Researcher: The target is a RidA family protein from an unclassified Actinomycetota bacterium, with this sequence: MDRRSIRSILAPPPPAAASPGISAGPFVFVSAQLPVDRHGELVGATAAEQAAGALDNLAHQLRSAGLSLDDVVSLEIHLVDQADTAAVDSVLESRFTRPYPAVTLSGVPWVPGAARLQVAAVAQRY

The starting binder is a nanobody, numbered sequentially along its chain: DVQLVESGGGLVQPGGSLRLSCAASESILKYSMVAWYRQGPGEQRELVAVILTSGSTNYADSVKGRFTISRDNAKNMVYLLMSNLRPEDTAVYYCNRDDRRPWGQGTQVTVSS

Here is the predicted structure of the unmutated complex.
Amino acid sequence: MDRRSIRSILAPPPPAAASPGISAGPFVFVSAQLPVDRHGELVGATAAEQAAGALDNLAHQLRSAGLSLDDVVSLEIHLVDQADTAAVDSVLESRFTRPYPAVTLSGVPWVPGAARLQVAAVAQRY
Amino acid sequence: DVQLVESGGGLVQPGGSLRLSCAASESILKYSMVAWYRQGPGEQRELVAVILTSGSTNYADSVKGRFTISRDNAKNMVYLLMSNLRPEDTAVYYCNRDDRRPWGQGTQVTVSS
Repeated sequence: MDRRSIRSILAPPPPAAASPGISAGPFVFVSAQLPVDRHGELVGATAAEQAAGALDNLAHQLRSAGLSLDDVVSLEIHLVDQADTAAVDSVLESRFTRPYPAVTLSGVPWVPGAARLQVAAVAQRY
Repeated sequence: DVQLVESGGGLVQPGGSLRLSCAASESILKYSMVAWYRQGPGEQRELVAVILTSGSTNYADSVKGRFTISRDNAKNMVYLLMSNLRPEDTAVYYCNRDDRRPWGQGTQVTVSS
């Protein structure tokens, strides 16, 4: 199986030992996206703003593979503060259309860069 | 379900300017990435400019310094101000939220002497 790295120049560069995403057969696996700009600076103060920023980066990575948020089948969210859940859910509702991706939301002690959350995804080509 | 409607295209001379508008039916643009794409005759659709939810912008090299994307969340509008237009900017221009399908009808920009 031929695997191919994907990367958008509109998204922050990846850490040293990771691909921003990887295409394998019909699937595209996108590494956790942080709510940061292309210079690595945190965007937004609130969980809603940060969720929107992380999803911007997810959308950038998917575009480099010819896909969009509509192609996401699985979404994984790491969230630091449980109190932010409702705000994040509202952003998901605004950015995705039915049928929604399968979603896993997990509490974590920290996210890189003192972000409130990060998002990872699997998308599928049809 | 949000509809985006492109407008503002037309015929313009080289060196001229146009402002394209992208109107949304609801106030969801605040939490959306919005981009302008263009497709010239016989060409693939290409990204021209993007404005992120943070307000940050990015441009294709071919238009950098000549085009400006902006957003007015109070009016649910995204704009593309095109300056110093060239014949190679002739295309149908599309605005798009989060790269979602289907694409709109677009607005035609023609730069001709």

How does it sit?

Modeller: Every structure and binding effect here is a computed estimate, not a measurement. The binder covers a largely helical face. In CDR1, Tyr31 rests on the target's Ala48 and Ala52, and Met33 on His60. Thr53 in CDR2 hydrogen-bonds to Asp56, and framework Tyr37 to Arg63. In CDR3, Asp98, Asp99 and Arg101 form salt bridges with the target's Arg95, Arg63 and Asp71, respectively.

Researcher: Does Met33Gln in the binder favour binding or disfavour it?

Modeller: It is predicted to disfavour it. Methionine lies against the target's His60, while the glutamine mutant cannot be placed reliably. A polar amide may be a poor substitute for a greasy side chain here.

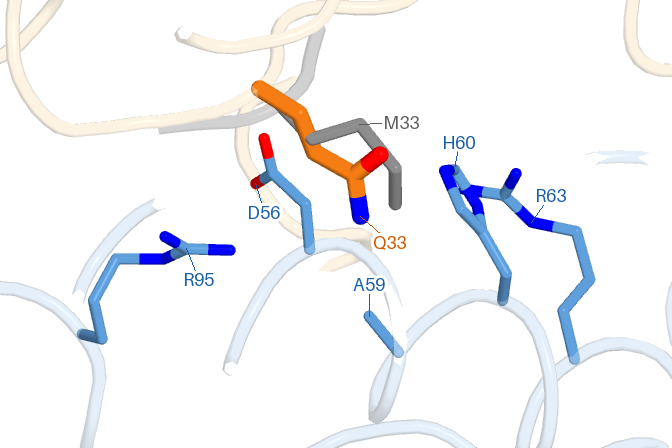
Met33Gln near the target's Ala59 and His60, with the old side chain gray, the new one orange and target residues blue. Only one of the repeated predictions is pictured each time, with dashes for its possible hydrogen bonds; the text counts only contacts that most of the models share.

Researcher: Is binding worse or better with Arg100His, in CDR3?

Modeller: Better, as modelled, so this becomes the parent, the best design so far. Histidine keeps arginine's packing on the target's Asp70 and Thr97 and its hydrogen bond to the Arg95 backbone, and adds one to Asp70, which may explain the gain. The backbones of binder Asp99 and Arg101 also gain bonds to Ser68 and Asp70, while Met33 shifts from His60 to Ala59.

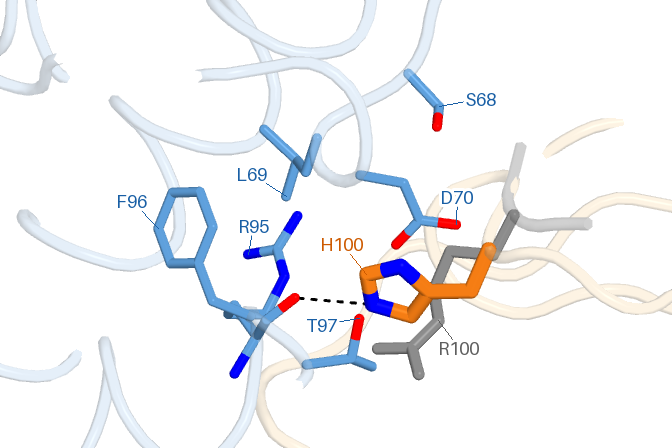
Arg100His beside the target's Asp70, Arg95 and Thr97.

Researcher: What would you expect His100Thr to do?

Modeller: Probably weaken binding greatly. No dependable pose emerges. Threonine may be too short to span the target's Asp70, Thr97 and Arg95 as histidine does.

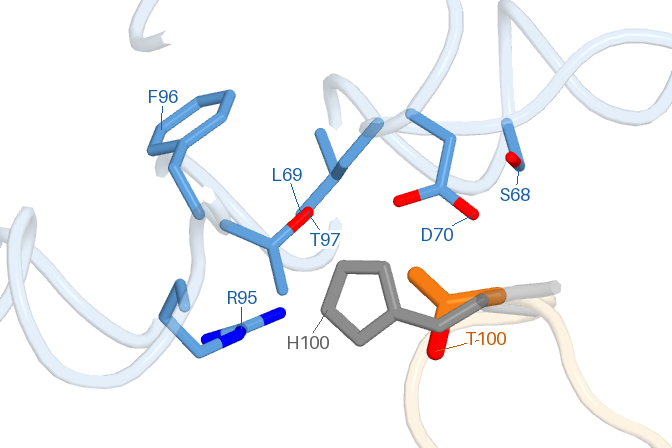
His100Thr beside the target's Asp70, Arg95 and Thr97.

Researcher: Would Ser54Gly, in CDR2, bind any differently from the parent?

Modeller: No, essentially no differently in the prediction, and the parent stays. Serine only grazes the target's Val43 and Asp56, and glycine makes no lasting contact, so little seems to be lost.

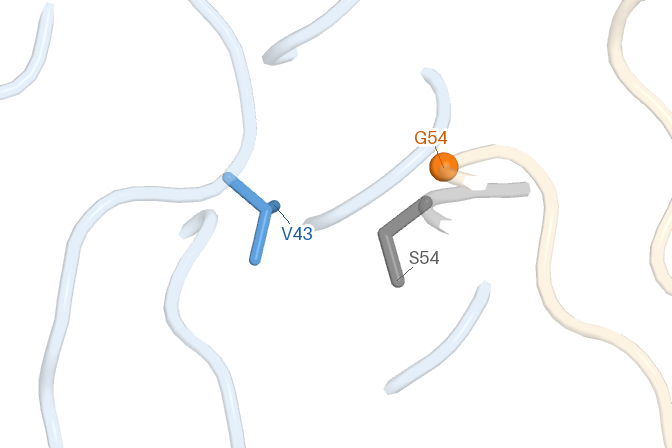
Ser54Gly near the target's Val43.

Researcher: Is binding preserved with Ser54Trp?

Modeller: No, it is predicted to fall. Tryptophan turns serine's glancing touch into packing on the target's Val43 and Gly53, so the contacts don't explain the drop.

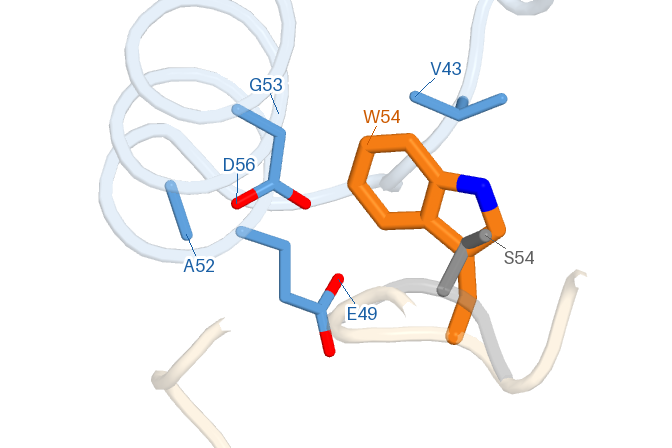
Ser54Trp near the target's Val43 and Gly53.

Researcher: Is it true that Asp98Gly, in CDR3, leaves binding unaffected?

Modeller: No, predicted binding drops sharply, with no settled pose. Aspartate sits near the target's like-charged Asp56, but packs against Arg95 and forms a salt bridge with it. Losing that pairing probably outweighs any relief from repulsion.

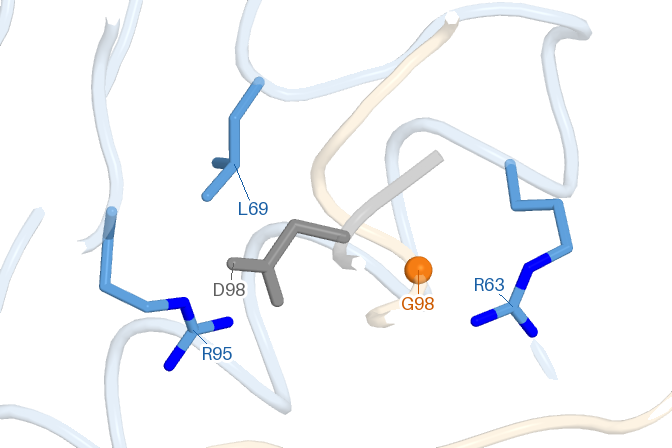
Asp98Gly near the target's Leu69 and Arg95.

Researcher: Does Asp99Glu, next door, favour or disfavour binding?

Modeller: It strongly disfavours it, by prediction. Aspartate pairs with the target's Arg63 and bonds through its backbone to Ser68, while the mutant finds no convincing placement. The charge is unchanged, so the extra length presumably spoils the fit.

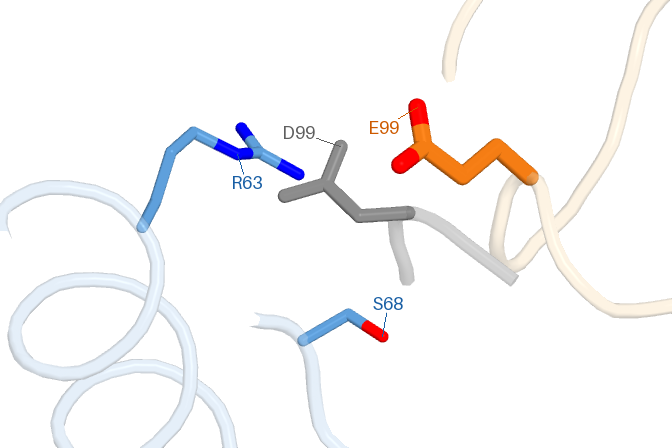
Asp99Glu beside the target's Arg63 and Ser68.

Researcher: Is binding worse or better with Arg97Pro, at the base of CDR3?

Modeller: Much worse, as computed, and the pose is uncertain. Arginine hydrogen-bonds to the backbone of the target's Ser94. Proline cannot donate that bond and may also distort the loop.

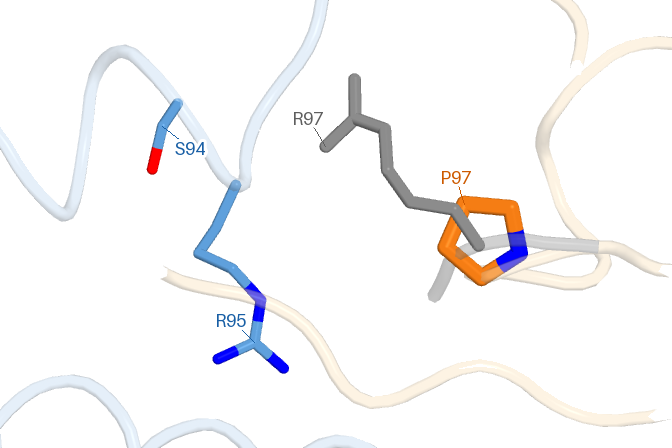
Arg97Pro, laid onto the parent's pose, near the target's Ser94 and Arg95.

Researcher: What should Thr53Ser, in CDR2, do to binding?

Modeller: Probably strengthen it, and this mutant becomes the parent. Serine keeps the side-chain and backbone hydrogen bonds to the target's Asp56 and the contact with Ala52, giving up only the packing on Asp56. Binder Tyr31 also reaches Glu49. Shedding the methyl may let the loops settle against the helix.

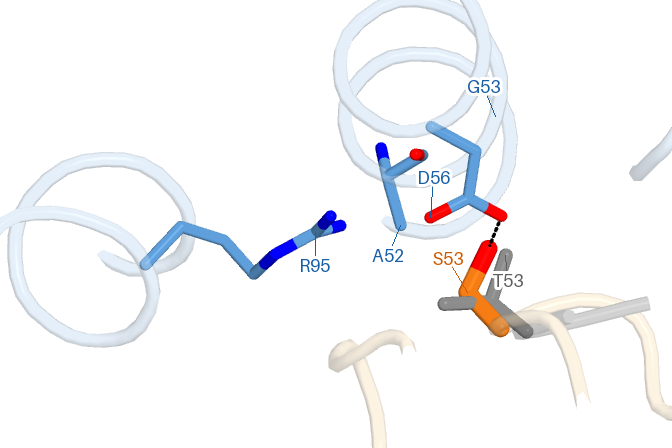
Thr53Ser beside the target's Ala52 and Asp56.

Researcher: Would His100Ser bind any differently from this parent?

Modeller: Yes, more weakly in the model. Serine merely brushes the target's Ser68 and Asp70, losing histidine's hydrogen bonds and packing, and binder Leu52 comes off Asp56. As with threonine, a short side chain seems unable to fill the site.

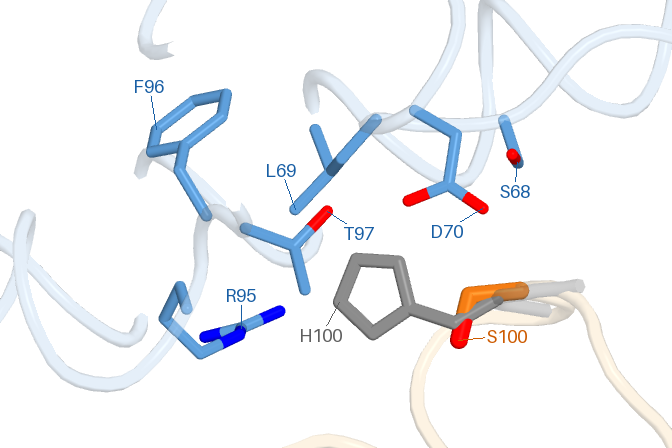
His100Ser near the target's Ser68, Asp70 and Thr97.

Researcher: Is binding preserved with Leu52Asn, in CDR2?

Modeller: Preserved and greatly improved, by prediction, making this the new parent. Leucine lies against the target's charged Asp56, whereas asparagine hydrogen-bonds to His60. An amide probably suits this polar patch better than a hydrocarbon, even though binder Asn58 loses a bond to Arg38.

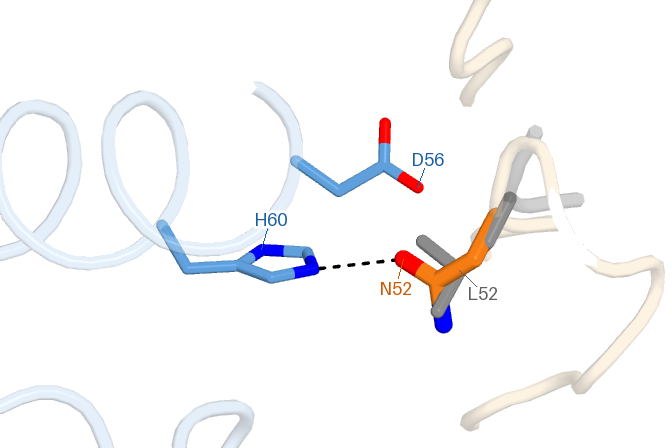
Leu52Asn beside the target's Asp56 and His60.

Researcher: Is it true that His100Glu leaves binding unaffected?

Modeller: No, binding is expected to drop. Glutamate still touches the target's Asp70, but loses both of histidine's hydrogen bonds and the Thr97 contact. Two neighbouring negative charges probably add to the cost.

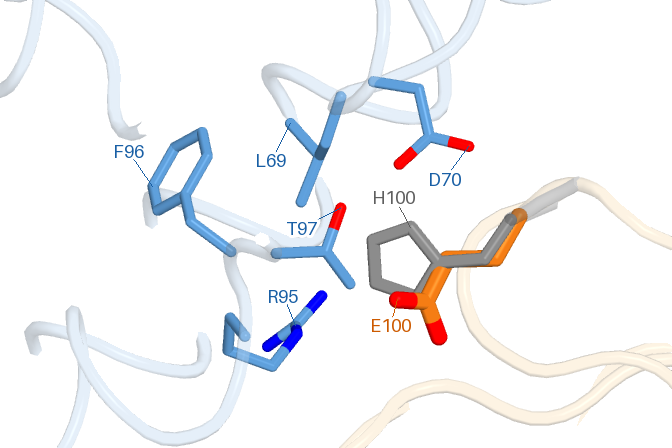
His100Glu beside the target's Asp70 and Thr97.

Researcher: Does Asp98Pro favour binding or disfavour it?

Modeller: It heavily disfavours it in the prediction. The salt bridge to the target's Arg95 and the packing on Leu69 give way to a faint touch on Ser68. Binder His100 also loses its bond to the Arg95 backbone, and Met33 slides from Ala59 to Asp56, so the disturbance appears to spread.

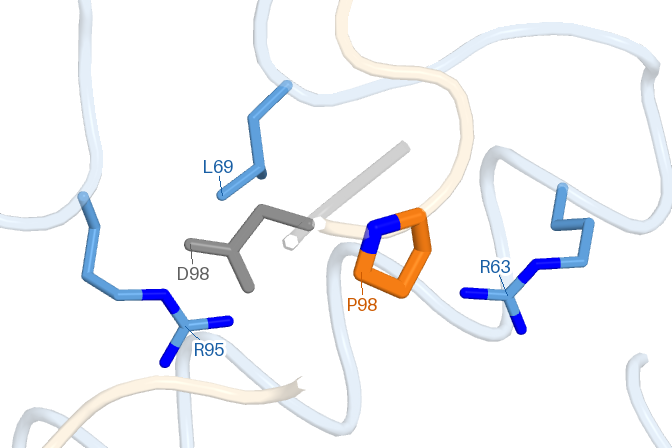
Asp98Pro near the target's Leu69 and Arg95.

Researcher: Is binding worse or better with Ser53His?

Modeller: Far worse, as modelled. Histidine still touches the target's Ala52, bonds to Asp56 and adds a bond to the Glu49 backbone, and binder Asn58 regains Arg38. But the bond from residue 53's backbone to Asp56 goes, and binder Tyr31 and Met33 lose Glu49 and Ala59. The ring may prop the loops away from the helix.

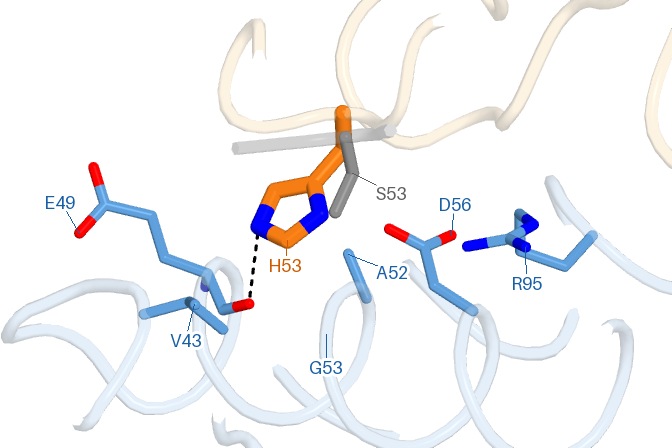
Ser53His beside the target's Glu49, Ala52 and Asp56.

Researcher: What would you expect from Asp98Arg?

Modeller: Probably much weaker binding, with no reliable pose. The swap puts a positive charge where aspartate pairs with the target's Arg95. Glycine, proline and arginine all remove that salt bridge, which suggests it is an anchor.

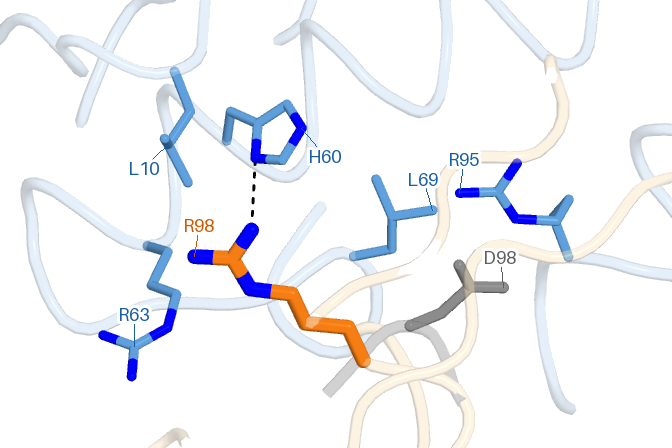
Asp98Arg near the target's Arg63, Leu69 and Arg95.

Researcher: Would Met33Ile bind any differently from the parent?

Modeller: Yes, more weakly, the prediction says. Isoleucine contacts the target's Asp56 and His60 instead of Ala59. Being hydrophobic is apparently not enough, and methionine's longer, flexible chain may matter too.

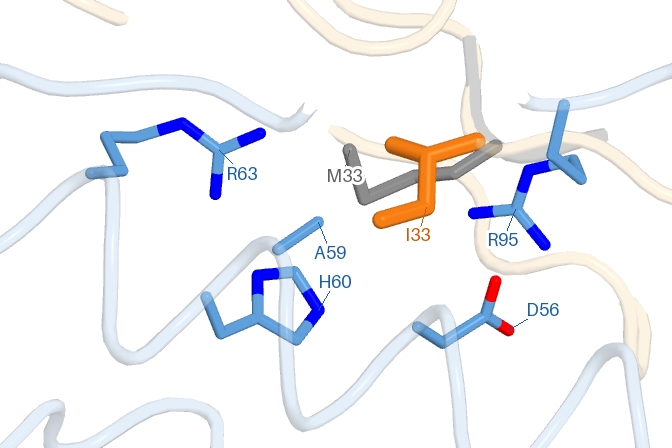
Met33Ile beside the target's Asp56, Ala59 and His60.

Researcher: Is binding preserved with Ser53Arg?

Modeller: No, it is predicted to fall steeply, and the binder has no clear placement. Arginine could in principle pair with the target's Asp56, but serine's snug spot beside Ala52 probably has no room for it.

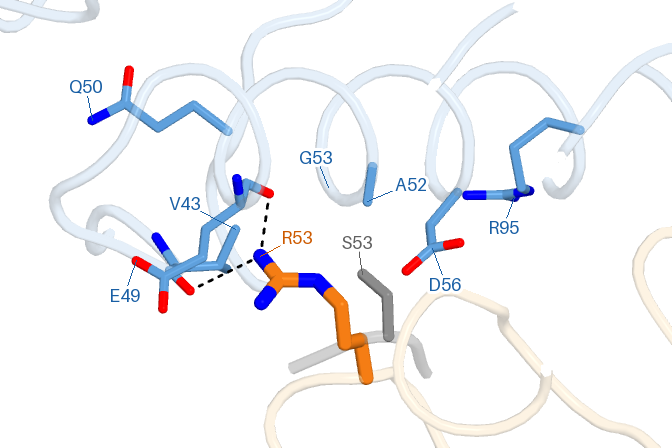
Ser53Arg near the target's Glu49, Ala52 and Asp56.

Researcher: Is it true that Met33Thr leaves binding unaffected?

Modeller: No, computed binding drops a long way. Threonine trades packing on the target's Ala59 for a hydrogen bond to Asp56. Binder Asn52 moves against Asp56 and loses its bond to His60, so the swap may cost both a nonpolar contact and a valuable polar one.

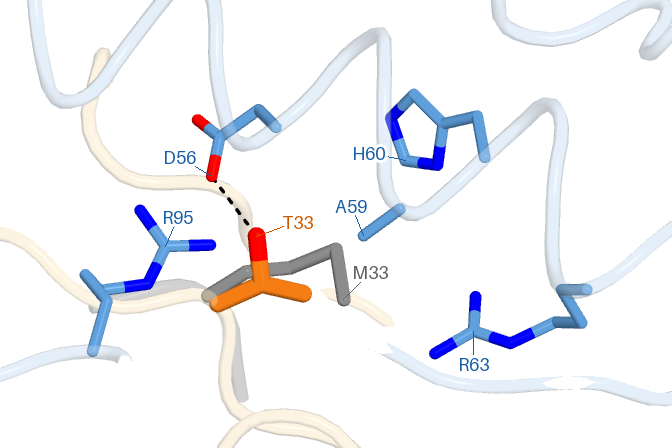
Met33Thr beside the target's Asp56, Ala59 and His60.

Researcher: Which design is best overall?

Modeller: The one carrying Arg100His, Thr53Ser and Leu52Asn, which has a confidently modelled interface and is predicted to bind far better than the start. Its sequence is: DVQLVESGGGLVQPGGSLRLSCAASESILKYSMVAWYRQGPGEQRELVAVINSSGSTNYADSVKGRFTISRDNAKNMVYLLMSNLRPEDTAVYYCNRDDHRPWGQGTQVTVSS

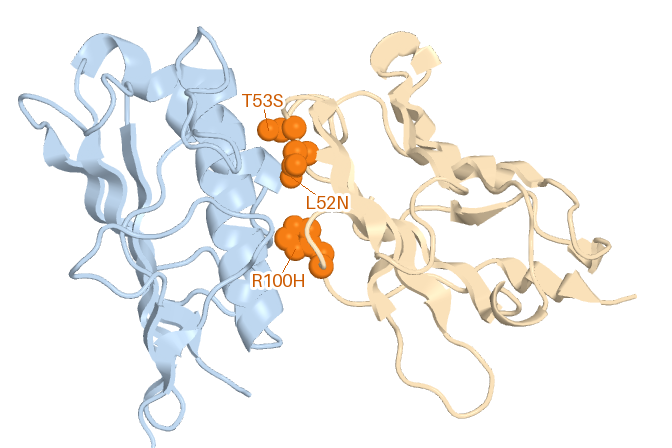
The final complex, with the target pale blue, the binder pale orange and the side chains that differ from the start as orange spheres.

Researcher: What does this target want from a binder?

Modeller: In CDR3, the predictions favour Asp98 and Asp99 facing the target's Arg95 and Arg63, Arg97 bonding to the Ser94 backbone, and His100 spanning Asp70, Thr97 and the Arg95 backbone. Along the helix, they favour a small hydroxyl at binder position 53 for Asp56, an amide at 52 for His60, and a flexible, nonpolar methionine at 33 for Ala59. Binder Tyr31, Tyr37 and Arg101 also make contacts, though no swap tests them, and position 54 tolerates glycine.

The predictions argue against bulk at 53 or 54, short or acidic side chains at 100, polar or branched ones at 33, proline at 97, losing the acid at 98, and lengthening the one at 99.